# Designing a minibinder against Soj

Our target was the sporulation initiation inhibitor protein Soj from Christensenella.

Target sequence: MSRVIAITNQKGGVGKTTTAINLGAALVKAGKKVLLIDFDPQSNLTKGLGWEPQQLERTITDIVEDLVNGEDFEPFEGIQHHEEGMDVMPANRKLAGFEANLINELGREHLLKRYIEMVKEAYDYILIDSQPSLNILTINVLTAANGIIIPTQPEMYSMEGIMEIKRIFQKIRQSNLNPALGIDGILVTMMNNQTNYTRQERDAIINELCRTDHVYEACIPYTVKLKECGKIGVSIIRHCPRNKAAAQYELLAKEVIANEQKRRESKDRFGQLVSFNAAGNKRKKGNRRVANR

Starting binder: SRRRYRYYLRKARRYHRQYIRLARKIFREGYEPEDVEELGEIYQKKMAAVEKLEELAIDNGIDDDDDDEIGELFTGPN

Structure prediction before any mutation:
Amino acid sequence: MSRVIAITNQKGGVGKTTTAINLGAALVKAGKKVLLIDFDPQSNLTKGLGWEPQQLERTITDIVEDLVNGEDFEPFEGIQHHEEGMDVMPANRKLAGFEANLINELGREHLLKRYIEMVKEAYDYILIDSQPSLNILTINVLTAANGIIIPTQPEMYSMEGIMEIKRIFQKIRQSNLNPALGIDGILVTMMNNQTNYTRQERDAIINELCRTDHVYEACIPYTVKLKECGKIGVSIIRHCPRNKAAAQYELLAKEVIANEQKRRESKDRFGQLVSFNAAGNKRKKGNRRVANR
Amino acid sequence: SRRRYRYYLRKARRYHRQYIRLARKIFREGYEPEDVEELGEIYQKKMAAVEKLEELAIDNGIDDDDDDEIGELFTGPN
Repeated sequence: MSRVIAITNQKGGVGKTTTAINLGAALVKAGKKVLLIDFDPQSNLTKGLGWEPQQLERTITDIVEDLVNGEDFEPFEGIQHHEEGMDVMPANRKLAGFEANLINELGREHLLKRYIEMVKEAYDYILIDSQPSLNILTINVLTAANGIIIPTQPEMYSMEGIMEIKRIFQKIRQSNLNPALGIDGILVTMMNNQTNYTRQERDAIINELCRTDHVYEACIPYTVKLKECGKIGVSIIRHCPRNKAAAQYELLAKEVIANEQKRRESKDRFGQLVSFNAAGNKRKKGNRRVANR
Repeated sequence: SRRRYRYYLRKARRYHRQYIRLARKIFREGYEPEDVEELGEIYQKKMAAVEKLEELAIDNGIDDDDDDEIGELFTGPN
């Protein structure tokens, strides 16, 4: 069973594309099958892994167009294979035109989810790099996702951005587009090794950030090496494996895997309880099971 | 190129000081809506300068001082 995670942040924030790439690479290093979906017209994930969007013959834009037009297509066509082992469904600028093109389309909120359903059995994790704006593209991402990771800086203005994301998140749940959508956690990014905060002030900022949400133990330090990696087209785990940021993305991957294992174990116990109760009423064993098979 | 790096470092530091001054006001006195918007605007100007710094650091060959100097722009109020 795959987990679909949206990487999204406050308006104008940084770190979402970097997080998608480096968490993806860290998950692959941990033995997981990973698909990265670039769902941003700026195509920063596509560019950050070394492709030129305008030279790609098939992107997520073509997938969405085929779905809208009722065309048959091969779901894995257009997926690129990065040398580090993750797969990538790329984007291009044409994705920006979809709001106008979708204005009369019934089910326009579910297009990305329909695509993901076609490919998800091949992957353990699907990470979606999401545009940081309120629009139909973001609605598609949040409708498709199981959870959200919010990369954020420990700055005072970040609170407003997190609350804005939460407002959108609640609207998605209340509208029944995705009632199971949850916030997987807040990832603190761009921490300085040397800081003017006292320990107490830092703790207060972090406590405010996590008042209602989980904050990961991983904390991504500032380094210009992360931007350099994006120009090269590789992760920091590949390019600078001894950098502190690489170690923190690997820690994040361990947290993500551990949380998914706990979620899977809880569903498995519930499934076994239901199966045991049904078997106890009719027969002892051998009846069909829930999805853990 | 080192000269341009220092120019943008001074520019980014200037915006960072403006940011810190406003953030300290908010810590002491609480939020006003115009303060939060102004904080965001100052941050965006700082980040534009940081982007230039990062480009110049990469073009010149990143050294240990670059992470330290640019990283200081992500400290909070004292």

Nothing here was measured: structures and binding effects alike are computational predictions.

## H16→Q and Y43→W

We began with binder Y43, in helix 2, which hydrogen-bonded to target Q153 and leaned on Y157. H16 had no lasting contact. With H16→Q and Y43→W, this was likely a better binder than the starting design, and it became our baseline.

W43 spread across target Q153, E155 and Y157, moving its hydrogen bond to Y157. Q16 stayed uninvolved, so the larger ring is the plausible explanation, though it wasn't tested alone.

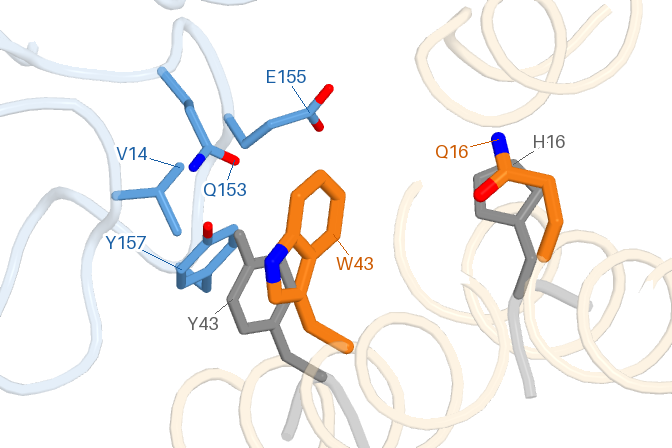
Y43→W and H16→Q with target Q153, E155 and Y157, with old side chains gray, new ones orange and target residues blue. In every panel, a dashed line is a polar contact in that particular model; the description keeps to bonds found in a majority of the models.

## Y19→F, F27→V, I62→A and D67→N

Binder Y19 hydrogen-bonded to target E155, and F27 lay against E201. I62 covered target V224, K225 and E228, while D67 hydrogen-bonded to T223 and the V224 backbone. What these mutations did to predicted binding was reduce it sharply.

F19 lost the hydrogen bond, V27 met target M156 instead, and A62 hardly reached its patch. N67 kept both bonds but lost its charge and close packing. Thinner coverage around target V224 may have contributed.

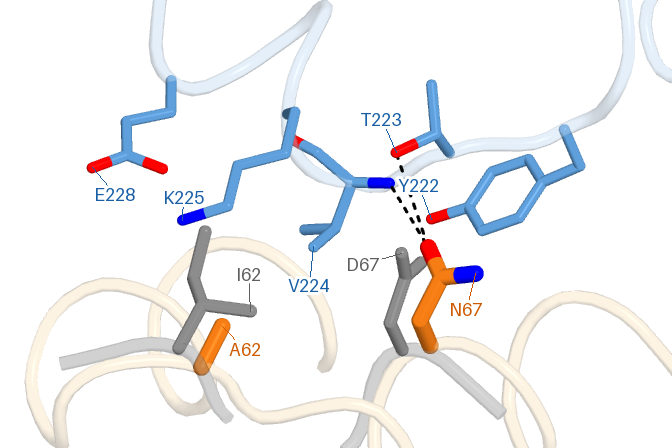
D67→N and I62→A beside target T223, V224, K225 and E228.

## V36→L, E54→A, A57→L and E72→D

Binder E54 hydrogen-bonded to target Y222 and formed a salt bridge with K227. V36 touched target Y157, E72 grazed N192 and Q194, and A57 had no steady partner. I'd call this set a predicted winner for binding, and we carried all four mutations into the baseline.

A54 gave up the polar bonds but stayed against target V224 and K227. L57 joined it at V224, L36 reached M156, and D72 remained peripheral. Binder V50 also gained target Y222, and D64 paired with K225. Perhaps nonpolar cover suited this patch better than a glutamate did.

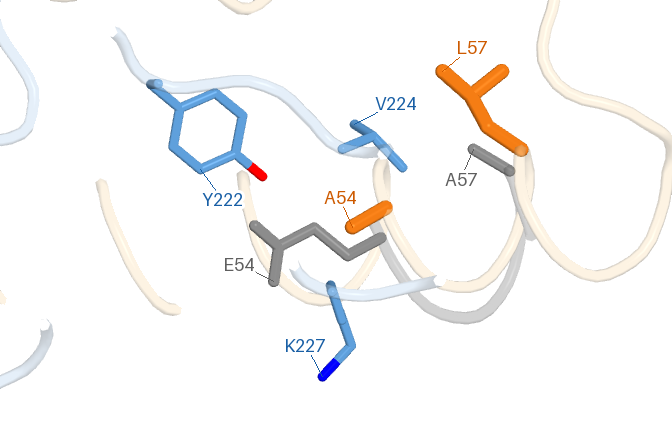
E54→A and A57→L with target Y222, V224 and K227.

## G40→E, D72→Q, L73→F and P77→L

Binder G40 skimmed target Y157 and D72 skimmed N193, while L73 and P77 had no regular partners. Against the baseline, this design's predicted binding was judged far worse.

It could not be placed reliably on the target. Glutamate might have crowded the space glycine left beside Y157, but that is a guess.

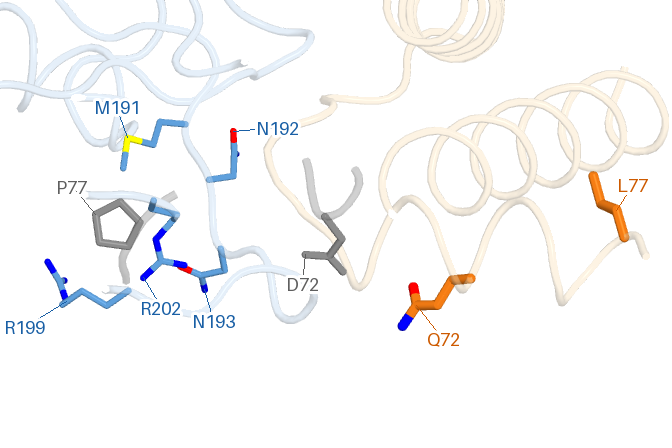
P77→L and D72→Q, laid onto the earlier design's pose, near target M191, N192, N193 and R202.

## R24→Q, A54→E, I58→Q and P77→E

Binder R24 bonded to target E201 and the N196 backbone. A54 sat against target V224 and K227, I58 spanned those plus E228 and K231, and P77 was free. The result was likely a much poorer binder than the baseline.

The pose shifted. Q24 and E77 found no partners, and Q58 only brushed target K231. E54 recovered its polar bonds, but I suspect they couldn't replace isoleucine's cover of V224 and the neighboring side chains' carbon stems.

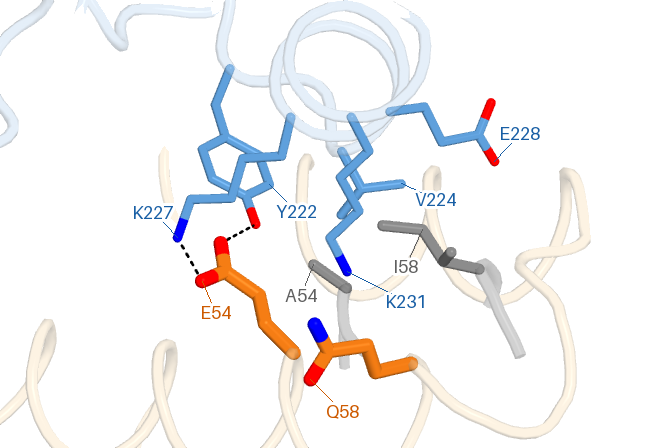
A54→E and I58→Q with target Y222, V224, K227, E228 and K231.

## I20→F, M47→S, D64→S and D67→E

Binder I20 rested on target N196 and Y197, and M47 on M190. D64 paired with target K225, and D67 held T223 and V224. These mutations were predicted to reduce binding greatly.

F20 kept its partners, but both serines lost theirs. E67 retained only the T223 hydrogen bond. Its extra carbon may have spoiled the fit to the target backbone, and losing methionine's packing could also have hurt.

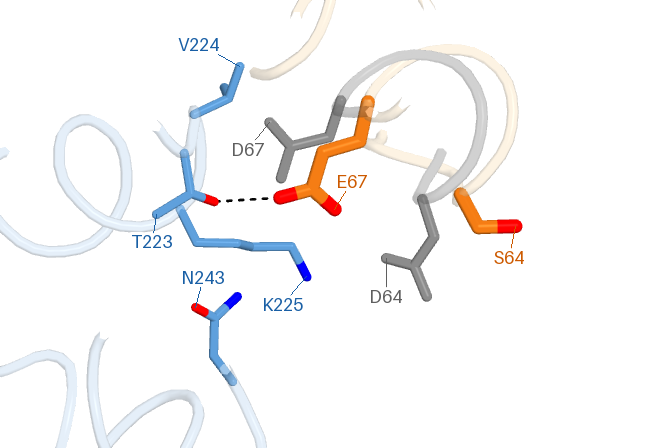
D67→E and D64→S near target T223, V224 and K225.

## V50→Y, A54→M, E55→W and T75→W

Binder V50 touched target Y222, and A54 touched V224 and K227. E55 only brushed K227, as T75 did N192 and Q194. I'd call this design a heavy loser for predicted binding.

No dependable pose emerged. Every replacement was larger, so crowding is plausible, particularly at the already engaged positions 50 and 54.

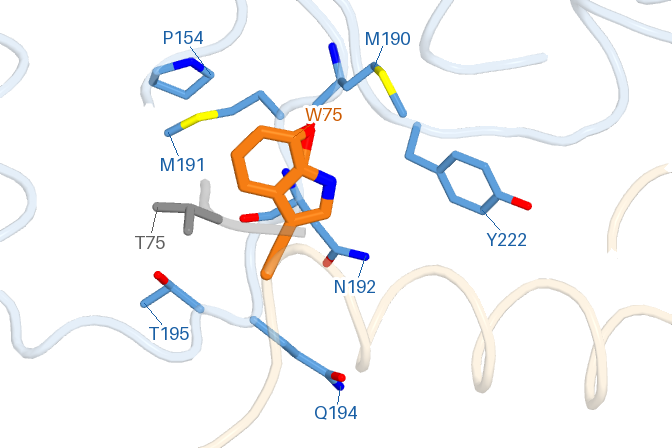
T75→W near target M190, N192, Q194 and T195.

## I62→D, T75→S, G76→S and N78→R

Binder I62 lay in a loop over target V224, K225 and E228. In the binder's tail, T75 made glancing contacts, and G76 and N78 made no lasting ones. Predicted binding was judged far worse than the baseline's.

The binder's placement was uncertain. My suspicion falls on D62, which would put a negative charge near target E228 and strip nonpolar cover from V224.

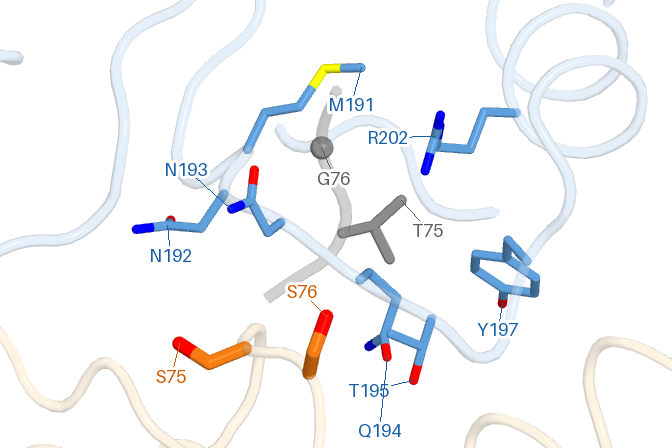
T75→S and G76→S, laid onto the earlier design's pose, near target N192, Q194 and T195.

## A23→I and F27→Q

In binder helix 1, A23 met target Y197 and F27 met E201. With both mutated, the design was likely on par with the baseline, which we kept.

Neither new residue held a contact, and binder Y19 lost its hydrogen bond to target E155. Meanwhile, W43 and the F74 backbone gained bonds to target Q153 and N192. Either those compensated, or the lost contacts mattered little.

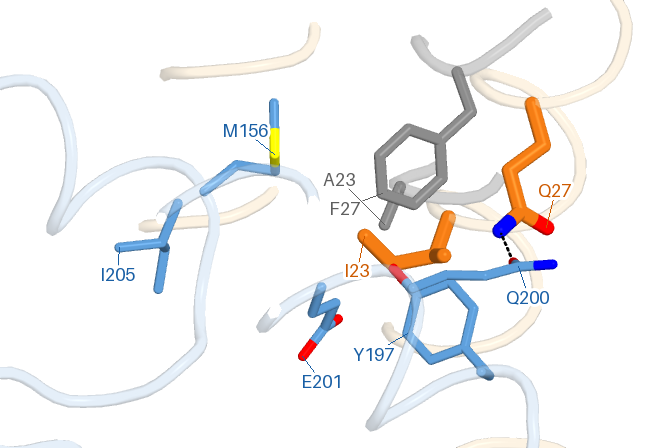
F27→Q and A23→I near target M156, Y197 and E201.

## D67→M and D72→Y

In binder helix 3, D67 gripped target T223 and the V224 backbone, while D72 scarcely reached N193. The predicted effect on binding was a steep reduction.

There was no trustworthy pose to inspect. Methionine cannot reproduce aspartate's hydrogen bonds, which makes it the likelier cause, although Y72 remains a suspect.

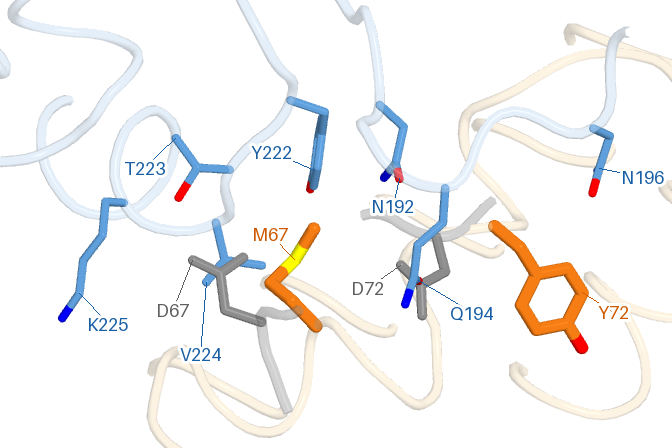
D67→M and D72→Y near target N192, Q194, T223 and V224.

## E51→A, A54→E, F74→Y and G76→S

Binder E51 formed a salt bridge with target K227, and A54 sat against K227 and V224. F74 lay on target M190 and Y222, and G76 was unengaged. I'd call this one a predicted loser, by a wide margin.

A51 lost the bridge, but E54 made one. Y74 kept its partners, and S76 added backbone hydrogen bonds to target T195 and N196. Binder V50 did lose target Y222, but the contacts don't explain so large a drop.

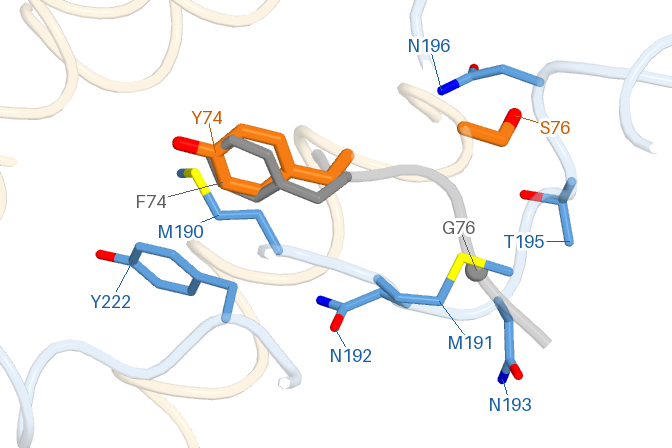
F74→Y and G76→S with target M190, T195, N196 and Y222.

## D64→E and P77→Q

Binder D64 made a salt bridge to target K225, and P77 had no stable contact. Predicted binding was judged about equivalent, so the baseline stood.

E64 only grazed K225, and Q77 lightly touched target M191, N193 and R202. That salt bridge was apparently dispensable.

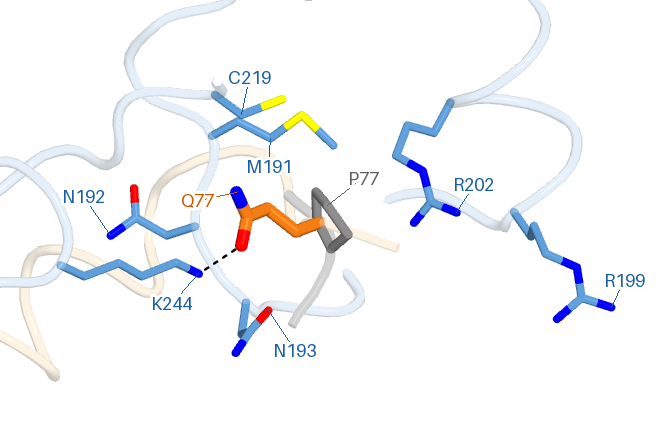
P77→Q near target M191, N193 and R202.

## Y19→I, L36→I, D67→N and F74→L

Binder Y19 lay against target E155 and Y157, L36 against M156, and F74 against M190 and Y222. D67 held target T223 and V224. This was likely a far poorer binder than the baseline.

The pose moved. I19 lost contact, I36 switched to target Y157, and L74 left M190 while bonding to R202 through its backbone. N67 again kept its hydrogen bonds without the packing. Binder I20 and R24 also let go, so I infer that helix 1 was less well seated.

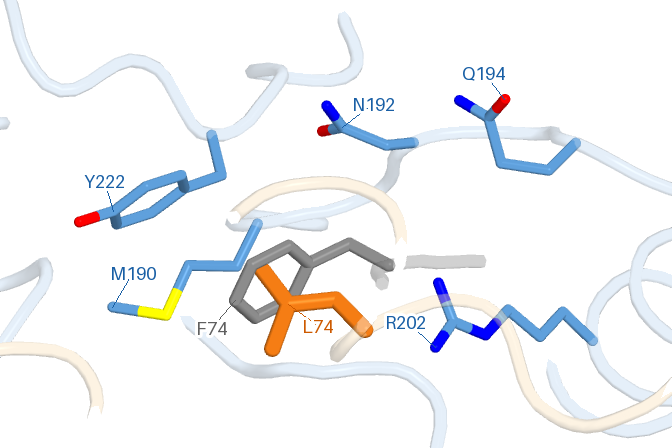
F74→L with target M190, R202 and Y222.

## E55→R, L57→F, P77→Q and N78→D

Binder L57 nestled against target V224, E55 skirted K227, and P77 and N78 were free. These mutations were predicted to reduce binding, though not drastically.

F57 only grazed target V224 and E228, Q77 brushed T195, and R55 and D78 had no partners. The pose shifted, costing helix 1 contacts with target Y157, N196 and Y197. Perhaps the rigid ring fitted V224 less well than leucine.

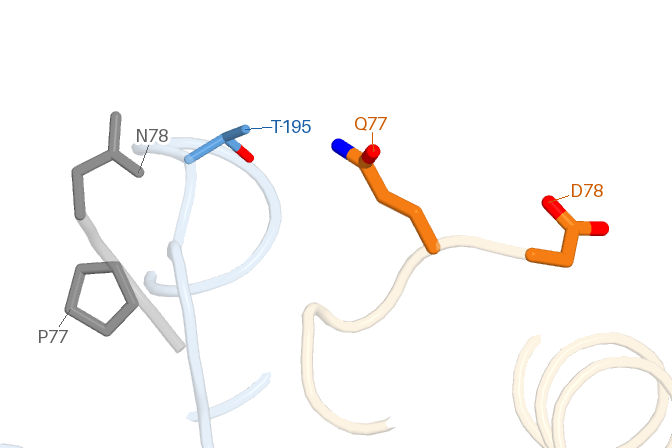
P77→Q and N78→D near target T195, with the old binder laid onto the new pose.

## The overall best design

The best design carried H16→Q, V36→L, Y43→W, E54→A, A57→L and E72→D. It was predicted to bind far better than the start, with a confidently modelled interface.

Final binder: SRRRYRYYLRKARRYQRQYIRLARKIFREGYEPEDLEELGEIWQKKMAAVEKLAELLIDNGIDDDDDDEIGDLFTGPN

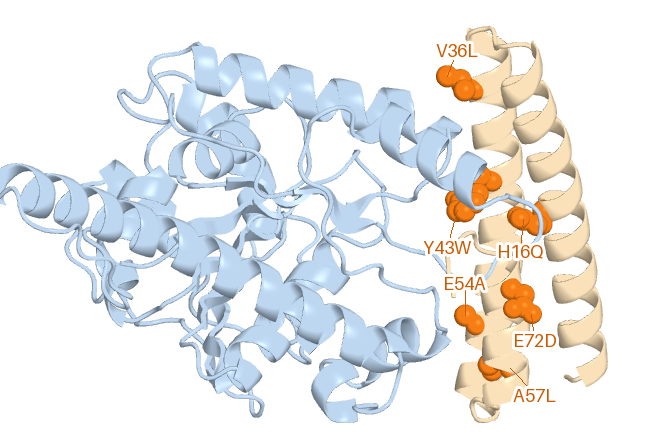
The whole final complex, with the target pale blue, the binder pale orange and side chains that differ from the start as orange spheres.

## What Soj wants from a binder

Because mutations came in groups, these preferences are inferences. The predictions favored nonpolar cover around target V224: a small alanine at binder position 54, leucine at 57, and isoleucines at 58 and 62. They also favored aspartate at 67, bonding to target T223 and the V224 backbone. Every design that replaced it fared far worse.

Elsewhere, they favored binder W43 and Y19 against target E155 and Y157, and L36 against M156. Binder M47, V50, I70 and F74 gave hydrophobic cover to target M190 and Y222. Binder R24 and E51 supplied complementary charges for target E201 and K227, while positions 23, 27, 64 and 77 tolerated some change.

The predictions argued against polar residues at binder positions 58 and 62, restoring glutamate at 54, and adding several bulky side chains at once. Extra hydrogen bonds were no guarantee of better predicted binding.